Scientist: What is the target, and where does the antibody sit on it?

Colleague: It is a DUF493 domain-containing protein from Acidiferrobacter. The site centers on a helix, with neighboring loops and strands. All structures and binding effects here are computed, with no experimental measurement behind them.

Scientist: The target sequence is: MATNGHDGKAPEILTFPCTIDIKAVGKHSPRFEALVHEIVSRHIGPQDLLSCTSRESRGGNYLAITLTIRATARTQLDAIYEALSARPEVLMAL

The starting Fv, numbered sequentially along each chain, is: VH: QVQLVQSGAEVKKPGASVKVSCKASGYTFTNYAIHWVRQAPGQGLEWMGYIYPLSGRTKYNEKFKGKATMTSDTSASTAYMELSSLRSDDTAVYYCARDYVLENGGLLYWGQGTTVTVSS VL: DIVMTQSPSTLSASVGDRVTITCKASQSVSDYLAWYQQKPGKAPKLLISDASNLISGVPSRFSGSGSGTEFTLTISSLQPDDFATYFCQQDESNPVTFGQGTKLEIK

Predicted complex (target, then binder):
Amino acid sequence: MATNGHDGKAPEILTFPCTIDIKAVGKHSPRFEALVHEIVSRHIGPQDLLSCTSRESRGGNYLAITLTIRATARTQLDAIYEALSARPEVLMAL
Amino acid sequence: QVQLVQSGAEVKKPGASVKVSCKASGYTFTNYAIHWVRQAPGQGLEWMGYIYPLSGRTKYNEKFKGKATMTSDTSASTAYMELSSLRSDDTAVYYCARDYVLENGGLLYWGQGTTVTVSS
Amino acid sequence: DIVMTQSPSTLSASVGDRVTITCKASQSVSDYLAWYQQKPGKAPKLLISDASNLISGVPSRFSGSGSGTEFTLTISSLQPDDFATYFCQQDESNPVTFGQGTKLEIK
């Protein structure tokens, strides 16, 4: 039985550079939005942050922030998600 | 090296408007929020709101909705705050400040302040 | 809004004194509490972030403690440069709020 030959789905392939949305969800606070911005900005070039939008949960207790970036490498994206995931303030990073 | 330089003092009559500028240097302007804080003569500090320059996204203290309008010009690395329908109790020093989020809170970088005086 | 109440409002002290300023929040702000020093005609200067983190360049005689609803700023041995007004500030929730200030005066 071949375990390495599973062809049901291929991994998602990104061609760099690309524009990608990074979404982070956390408690709605002034601290959380600033934290997400700073983490992402440490891993990108100064012109590669293209936009930032946010949306509150129905009850207003949570905030979803979407940062649109120009990503230049898989390792850059992996570093961003690792840094976001390391923060207890970040409940979800997509 | 981070520096926030504000426009000069203003003297205005009631009913006028004023637009205070805050020019940023030494960092990537679009990556950080600019906060506005006011201080009336002899009084404490009062947070007015913040703007994220890249998106234009703002959050206002409810007290200042309709009074203050925060904008930015990313090509000039400059944030603005406009106060409308000025009254004498709008007399204050207005500060811009950039947040500092190295896992910590607080406003580390401040402009020098802009005094707005509203008198008849 | 979270109300931040400082005590005392005015404190008179001498060089060399140990002083403590308190800040009480109307509801929990976790440890999202900053302390600022302000001298007349100047912008506030950040001293302490996240209740207890001393900002680089701030003298080690300054310290902060507390969590939840009660916080303290301590100056272990007061120096002439420390006579100023001190503010606490929370950023746990919007709107961001400051305490009313504590004026530290020379006795």
């Amino acid at each position: 039985m071949a375990t390495n030959g599973h062809d049901g789905k291929a991994p998602e392939i990104l061609t760099f550079p690309c524009t990608i949305d990074i979404k982070a969800v956390g408690k709605h606070s002034p601290r959380f939005e600033a934290l997400v911005h700073e983490i992402v900005s440490r891993h990108i070039g100064p012109q590669d942050l293209l936009s930032c939008t946010s949306r509150e949960s129905r009850g207003g207790n949570y905030l979803a922030i979407t940062l649109t970036i120009r990503a230049t490498a898989r390792t850059q994206l992996d570093a961003i998600y690792e840094a976001l995931s390391a923060r207890p303030e970040v409940l979800m990073a997509l | 090296q981070v520096q926030l330089v504000q426009s000069g003092a203003e003297v205005k009559k009631p009913g006028a408007s004023v637009k205070v500028s805050c020019k940023a240097s030494g960092y990537t302007f679009t990556n950080y929020a600019i906060h506005w804080v006011r201080q009336a003569p002899g009084q404490g500090l009062e947070w007015m709101g913040y703007i994220y320059p890249l998106s234009g996204r703002t959050k206002y203290n409810e007290k200042f909705k309709g009074k203050a309008t925060m904008t930015s010009d990313t090509s000039a690395s400059t944030a603005y705050m406009e106060l409308s329908s000025l009254r004498s109790d709008d007399t204050a020093v207005y500060y811009c400040a950039r947040d500092y989020v190295l896992e910590n809170g607080g406003l580390l970088y401040w402009g020098q302040g802009t005094t707005v005086t509203v008198s008849s | 809004d979270i109300v931040m109440t400082q005590s005392p409002s005015t404190l008179s002290a001498s060089v060399g004194d140990r002083v403590t300023i308190t800040c009480k929040a109307s509801q929990s702000v976790s440890d999202y509490l900053a302390w600022y020093q302000q001298k007349p005609g100047k912008a506030p200067k950040l001293l302490i972030s996240d209740a207890s983190n001393l900002i680089s360049g701030v003298p080690s005689r300054f310290s902060g403690s507390g969590s939840g609803t009660e916080f303290t700023l301590t100056i272990s041995s007061l120096q002439p440069d420390d006579f100023a007004t001190y503010f606490c500030q929370q950023d746990e929730s919007n709107p961001v709020t400051f305490g009313q200030g504590t004026k530290l005066e020379i006795k």

What does heavy Y52I, in CDR-H2, do?

Colleague: This mutant outperforms the start in silico and becomes the baseline. Isoleucine keeps the tyrosine's packing against target E33 and H37 but gives up a hydrogen bond to the target A34 backbone. New hydrogen bonds join heavy N31 to target S41 and heavy S55 to target H37, so the smaller side chain may let its neighbors settle closer.

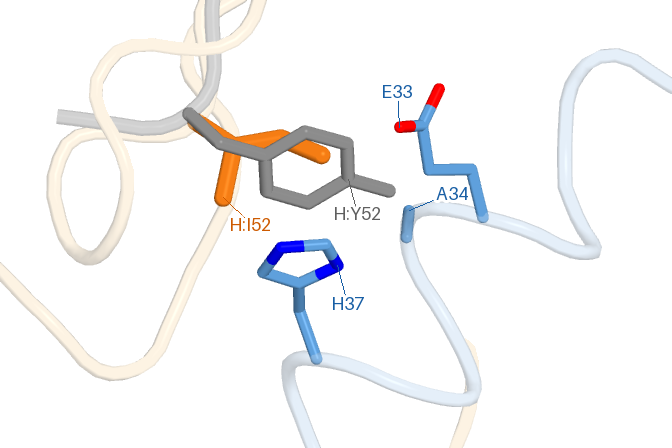
Heavy Y52I, with the old binder laid onto the new pose, shows the old side chain in gray, the new in orange and target E33, A34 and H37 in blue. Throughout, dashed lines are the polar contacts of just the one model drawn; a bond that most other predictions lack is treated as absent in the text.

Scientist: How about heavy A33G in CDR-H1 with heavy Y50F in CDR-H2?

Colleague: The pair is predicted to be harmful and is dropped. Phenylalanine lies against target P30 and E33 but lacks the hydroxyl that bonded to E33. Glycine grazes target E38 where alanine grazed A34. Despite new contacts elsewhere, heavy N31 loses its bond to target S41. Neither edit can be blamed alone.

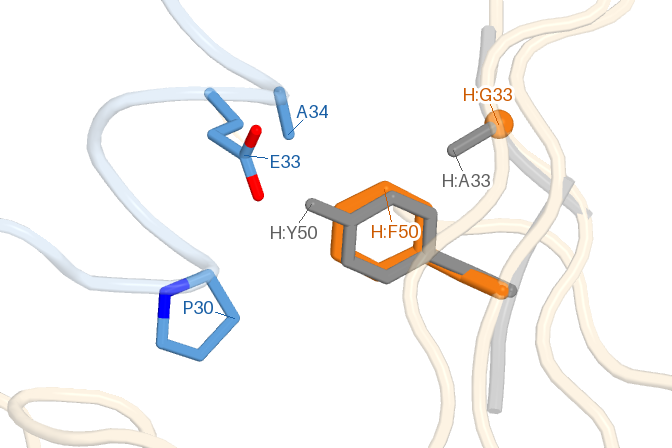
Heavy A33G and Y50F are shown with target P30, E33 and A34.

Scientist: And heavy S55H, in CDR-H2?

Colleague: It is a far poorer predicted binder. Serine hydrogen-bonds to target H37 and rests against C52, whereas the histidine mutant cannot be placed reliably. A ring may be too large for that space.

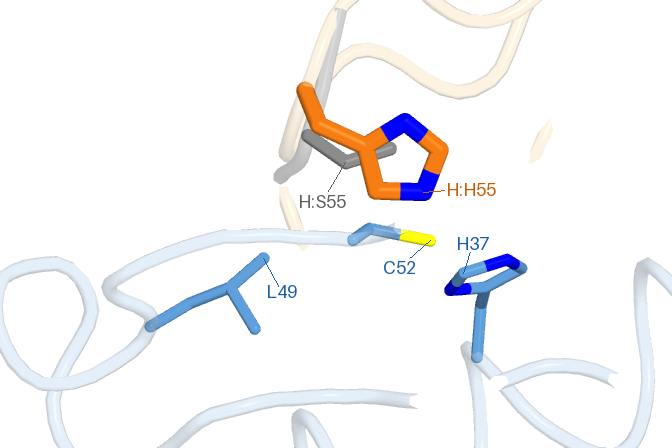
Heavy S55H is shown with target H37, L49 and C52.

Scientist: What happens with heavy V101E, in CDR-H3?

Colleague: That is predicted to be severely damaging. Valine lies against target R31 and L35 while its backbone bonds to target E38. Glutamate holds no lasting contact, plausibly because a negative charge suits neither the nonpolar L35 nor the acidic E38.

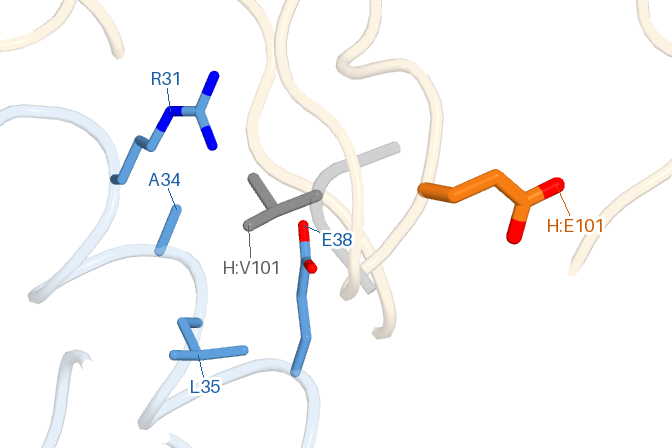
Heavy V101E appears with target R31, A34, L35 and E38.

Scientist: And heavy V101N?

Colleague: It also greatly underperforms in silico. Asparagine only brushes target E38, losing valine's packing and backbone bond. Since it is neutral, charge cannot be the whole story; the position probably needs a nonpolar surface.

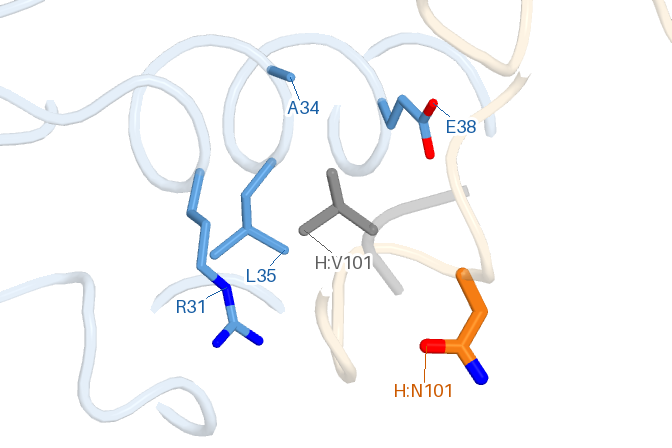
Heavy V101N appears with target R31, A34, L35 and E38.

Scientist: What about heavy D99R, in the same loop?

Colleague: By the model, this mutant is much less likely to bind. Aspartate sits near the like-charged target E38, so reversing the charge looks attractive, yet no dependable pose emerges. Repulsion from target R31 is one possible reason.

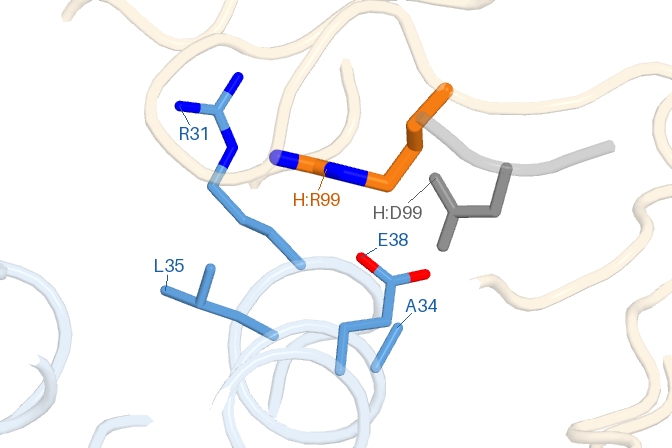
Target R31, A34, L35 and E38 are drawn with heavy D99R.

Scientist: How does heavy R57K, in CDR-H2, fare?

Colleague: It underperforms the baseline in silico. Lysine preserves the salt bridge to target E33 and the hydrogen bond to target S54, but loses arginine's packing against target C52. That suggests charge alone is insufficient here.

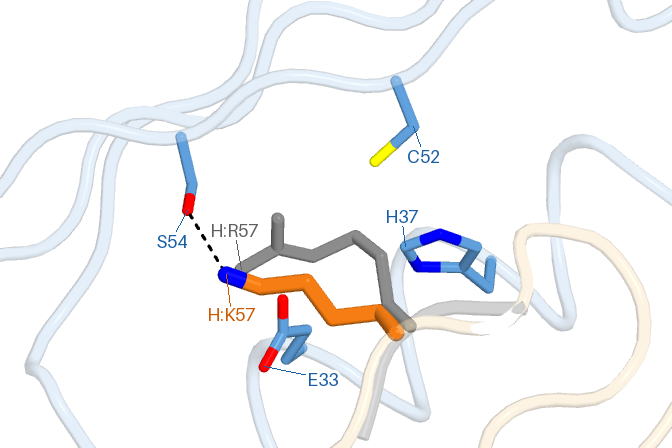
Heavy R57K is shown with target E33, H37, C52 and S54.

Scientist: And heavy N31V, in CDR-H1?

Colleague: The edit is predicted to be harmful. Valine's side chain cannot replace asparagine's hydrogen bond to target S41, and it merely skims target E38, S41 and R42, apparently too little to compensate.

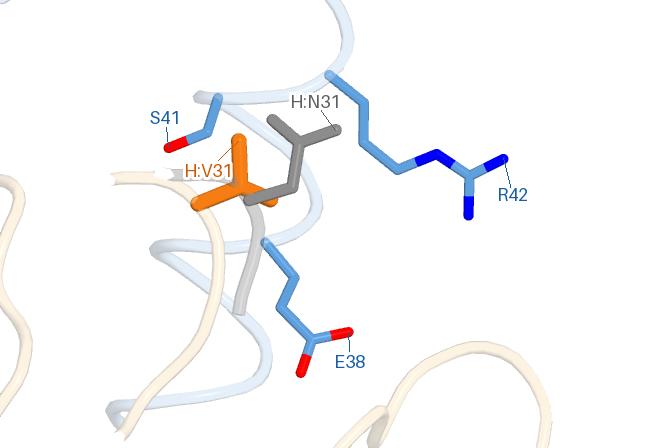
Heavy N31V appears with target E38, S41 and R42.

Scientist: What does heavy S55I do?

Colleague: It makes a much poorer predicted binder, with no trustworthy pose. Isoleucine adds bulk and removes the hydroxyl available to target H37. Taken with histidine, this suggests the position needs something small and polar.

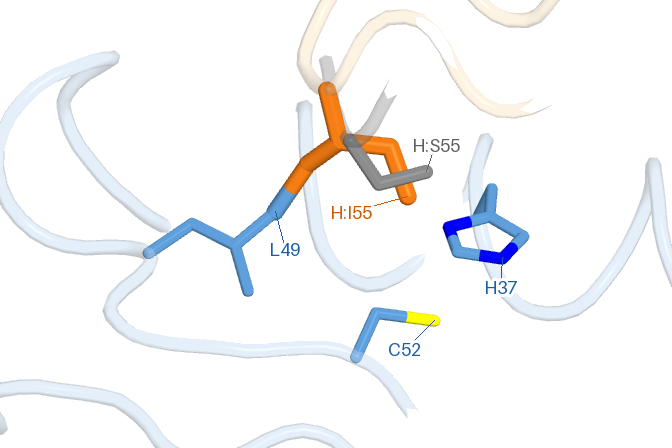
Target H37, L49 and C52 are drawn with heavy S55I.

Scientist: And heavy R57M?

Colleague: It is predicted to be tolerated, about level with the baseline, which still carries only heavy Y52I. Methionine gives up arginine's polar bonds but packs against target E33, H37 and C52. Heavy K59 takes over the salt bridge to E33, and a backbone bond to target E38 shifts from heavy V101 to heavy A33. That compensation, plus the C52 contact lysine lacks, may explain the tie.

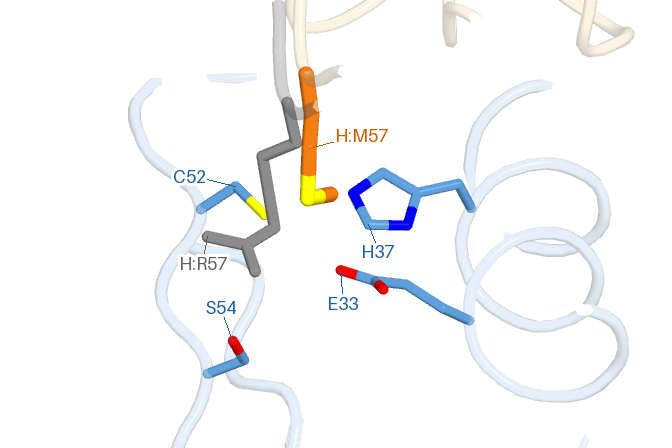
Heavy R57M is shown with target E33, H37, C52 and S54.

Scientist: What about light N94F, in CDR-L3?

Colleague: This edit is predicted to be advantageous and joins the baseline. Asparagine touches only target P30, while phenylalanine spreads across H28, S29 and P30; a flat ring plausibly suits this proline-bearing loop. Heavy Y50 loses its contact with P30, but heavy L54 gains packing against target H37, and heavy V101 against target E38.

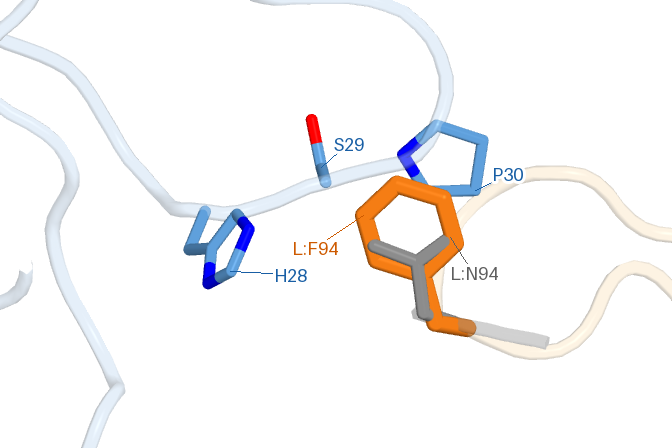
Light N94F appears with target H28, S29 and P30.

Scientist: How does heavy N31L compare?

Colleague: It is less likely to bind than the new baseline, by the model. Leucine rests against target S41 and R42, but the S41 hydrogen bond goes, as do packing contacts from heavy T30, L54 and V101. As with valine, nonpolar contact seems a poor substitute for that bond.

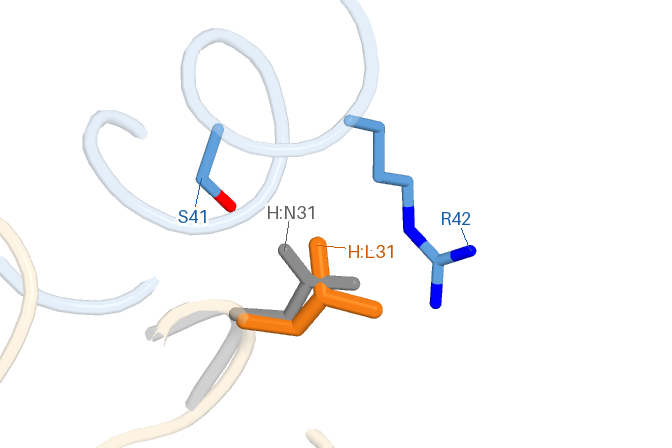
Heavy N31L is shown with target S41 and R42.

Scientist: And heavy D99Y with heavy L108D, both in CDR-H3?

Colleague: Together they are predicted to be helpful, and both enter the baseline. Tyrosine removes the negative charge near target E38 and lies against target P30, R31 and A34. Heavy position 108 has no persistent target contact before or after. The contacts suggest a role for tyrosine, but no mutant separates the two edits.

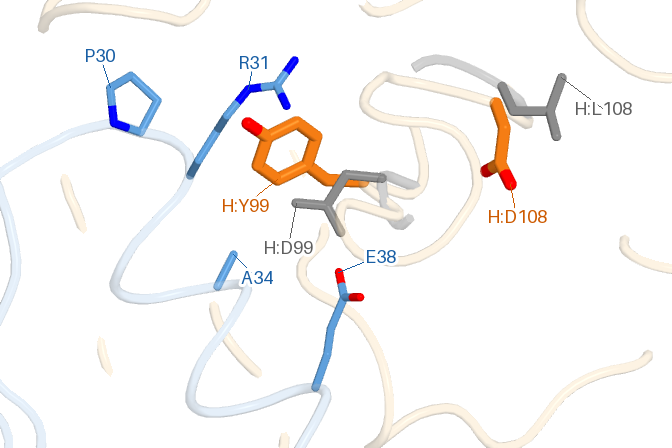
Heavy D99Y and L108D appear with target P30, R31, A34 and E38.

Scientist: What about heavy Y100L, in CDR-H3, with light F94Y?

Colleague: The combination is predicted to be harmless but no better, so the baseline stands. Leucine loses tyrosine's hydrogen bond to target R42. Light Y94 keeps the loop packing and adds a bond to the target S29 backbone, while heavy S55 and Y99 lose some packing. Gains and losses may cancel.

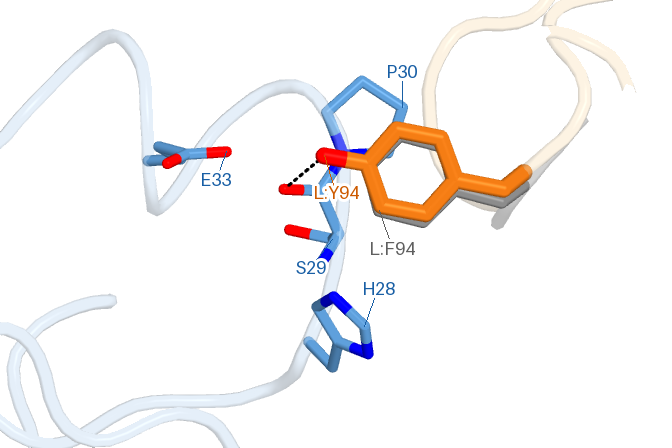
Light F94Y is shown with target H28, S29, P30 and E33.

Scientist: And light D91R with light F94W, both in CDR-L3?

Colleague: This mutant underperforms badly in silico and is set aside. Arginine still touches target R31 and bonds to it through backbone, but a salt bridge becomes a meeting of positive charges. Tryptophan misses target H28, and heavy S55 and Y99 lose some packing. Light E92 gains a salt bridge to R31, apparently not enough. Repulsion is a plausible cause, though the edits are not isolated.

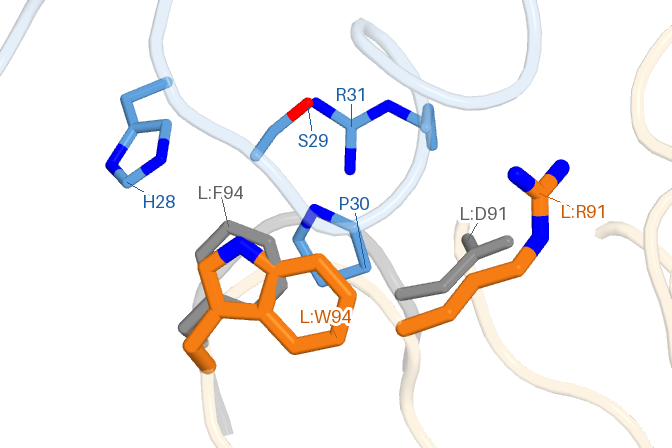
Light D91R and F94W appear with target H28, S29, P30 and R31.

Scientist: Which design is best overall?

Colleague: The one carrying heavy Y52I, D99Y and L108D with light N94F, a far better predicted binder than the start: VH: QVQLVQSGAEVKKPGASVKVSCKASGYTFTNYAIHWVRQAPGQGLEWMGYIIPLSGRTKYNEKFKGKATMTSDTSASTAYMELSSLRSDDTAVYYCARYYVLENGGLDYWGQGTTVTVSS VL: DIVMTQSPSTLSASVGDRVTITCKASQSVSDYLAWYQQKPGKAPKLLISDASNLISGVPSRFSGSGSGTEFTLTISSLQPDDFATYFCQQDESFPVTFGQGTKLEIK

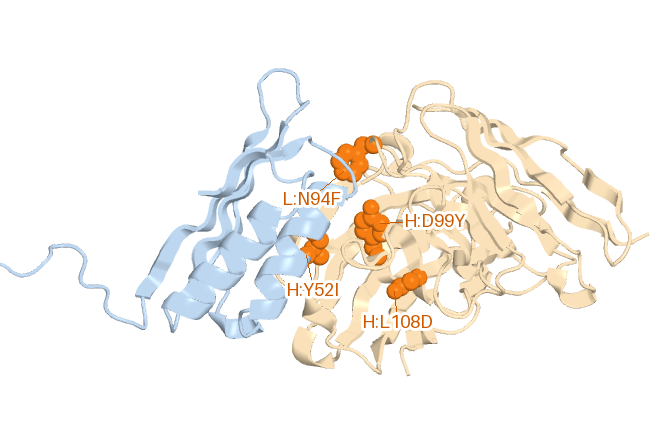
The whole final complex shows the target in pale blue, the binder in pale orange and side chains that differ from the start as orange spheres.

Scientist: So what does this target want from a binder?

Colleague: Along the helix, the predictions favor nonpolar packing from heavy I52, V101 and L102, with the latter two offering backbone bonds to target E38. They favor tyrosine at heavy 99, seen only alongside heavy D108, and an aromatic ring such as phenylalanine at light 94 over target H28 to P30.

They also favor small polar partners: heavy N31 for target S41 and heavy S55 for target H37. Heavy 57 can be arginine or methionine, both of which reach target C52. Acidic light D50 and D91 pair with target R31, though neither is varied alone.

By these predictions, the things to avoid are bulk at heavy 55, polar side chains at heavy 101, nonpolar ones at heavy 31, and arginine near target R31, at heavy 99 and probably at light 91.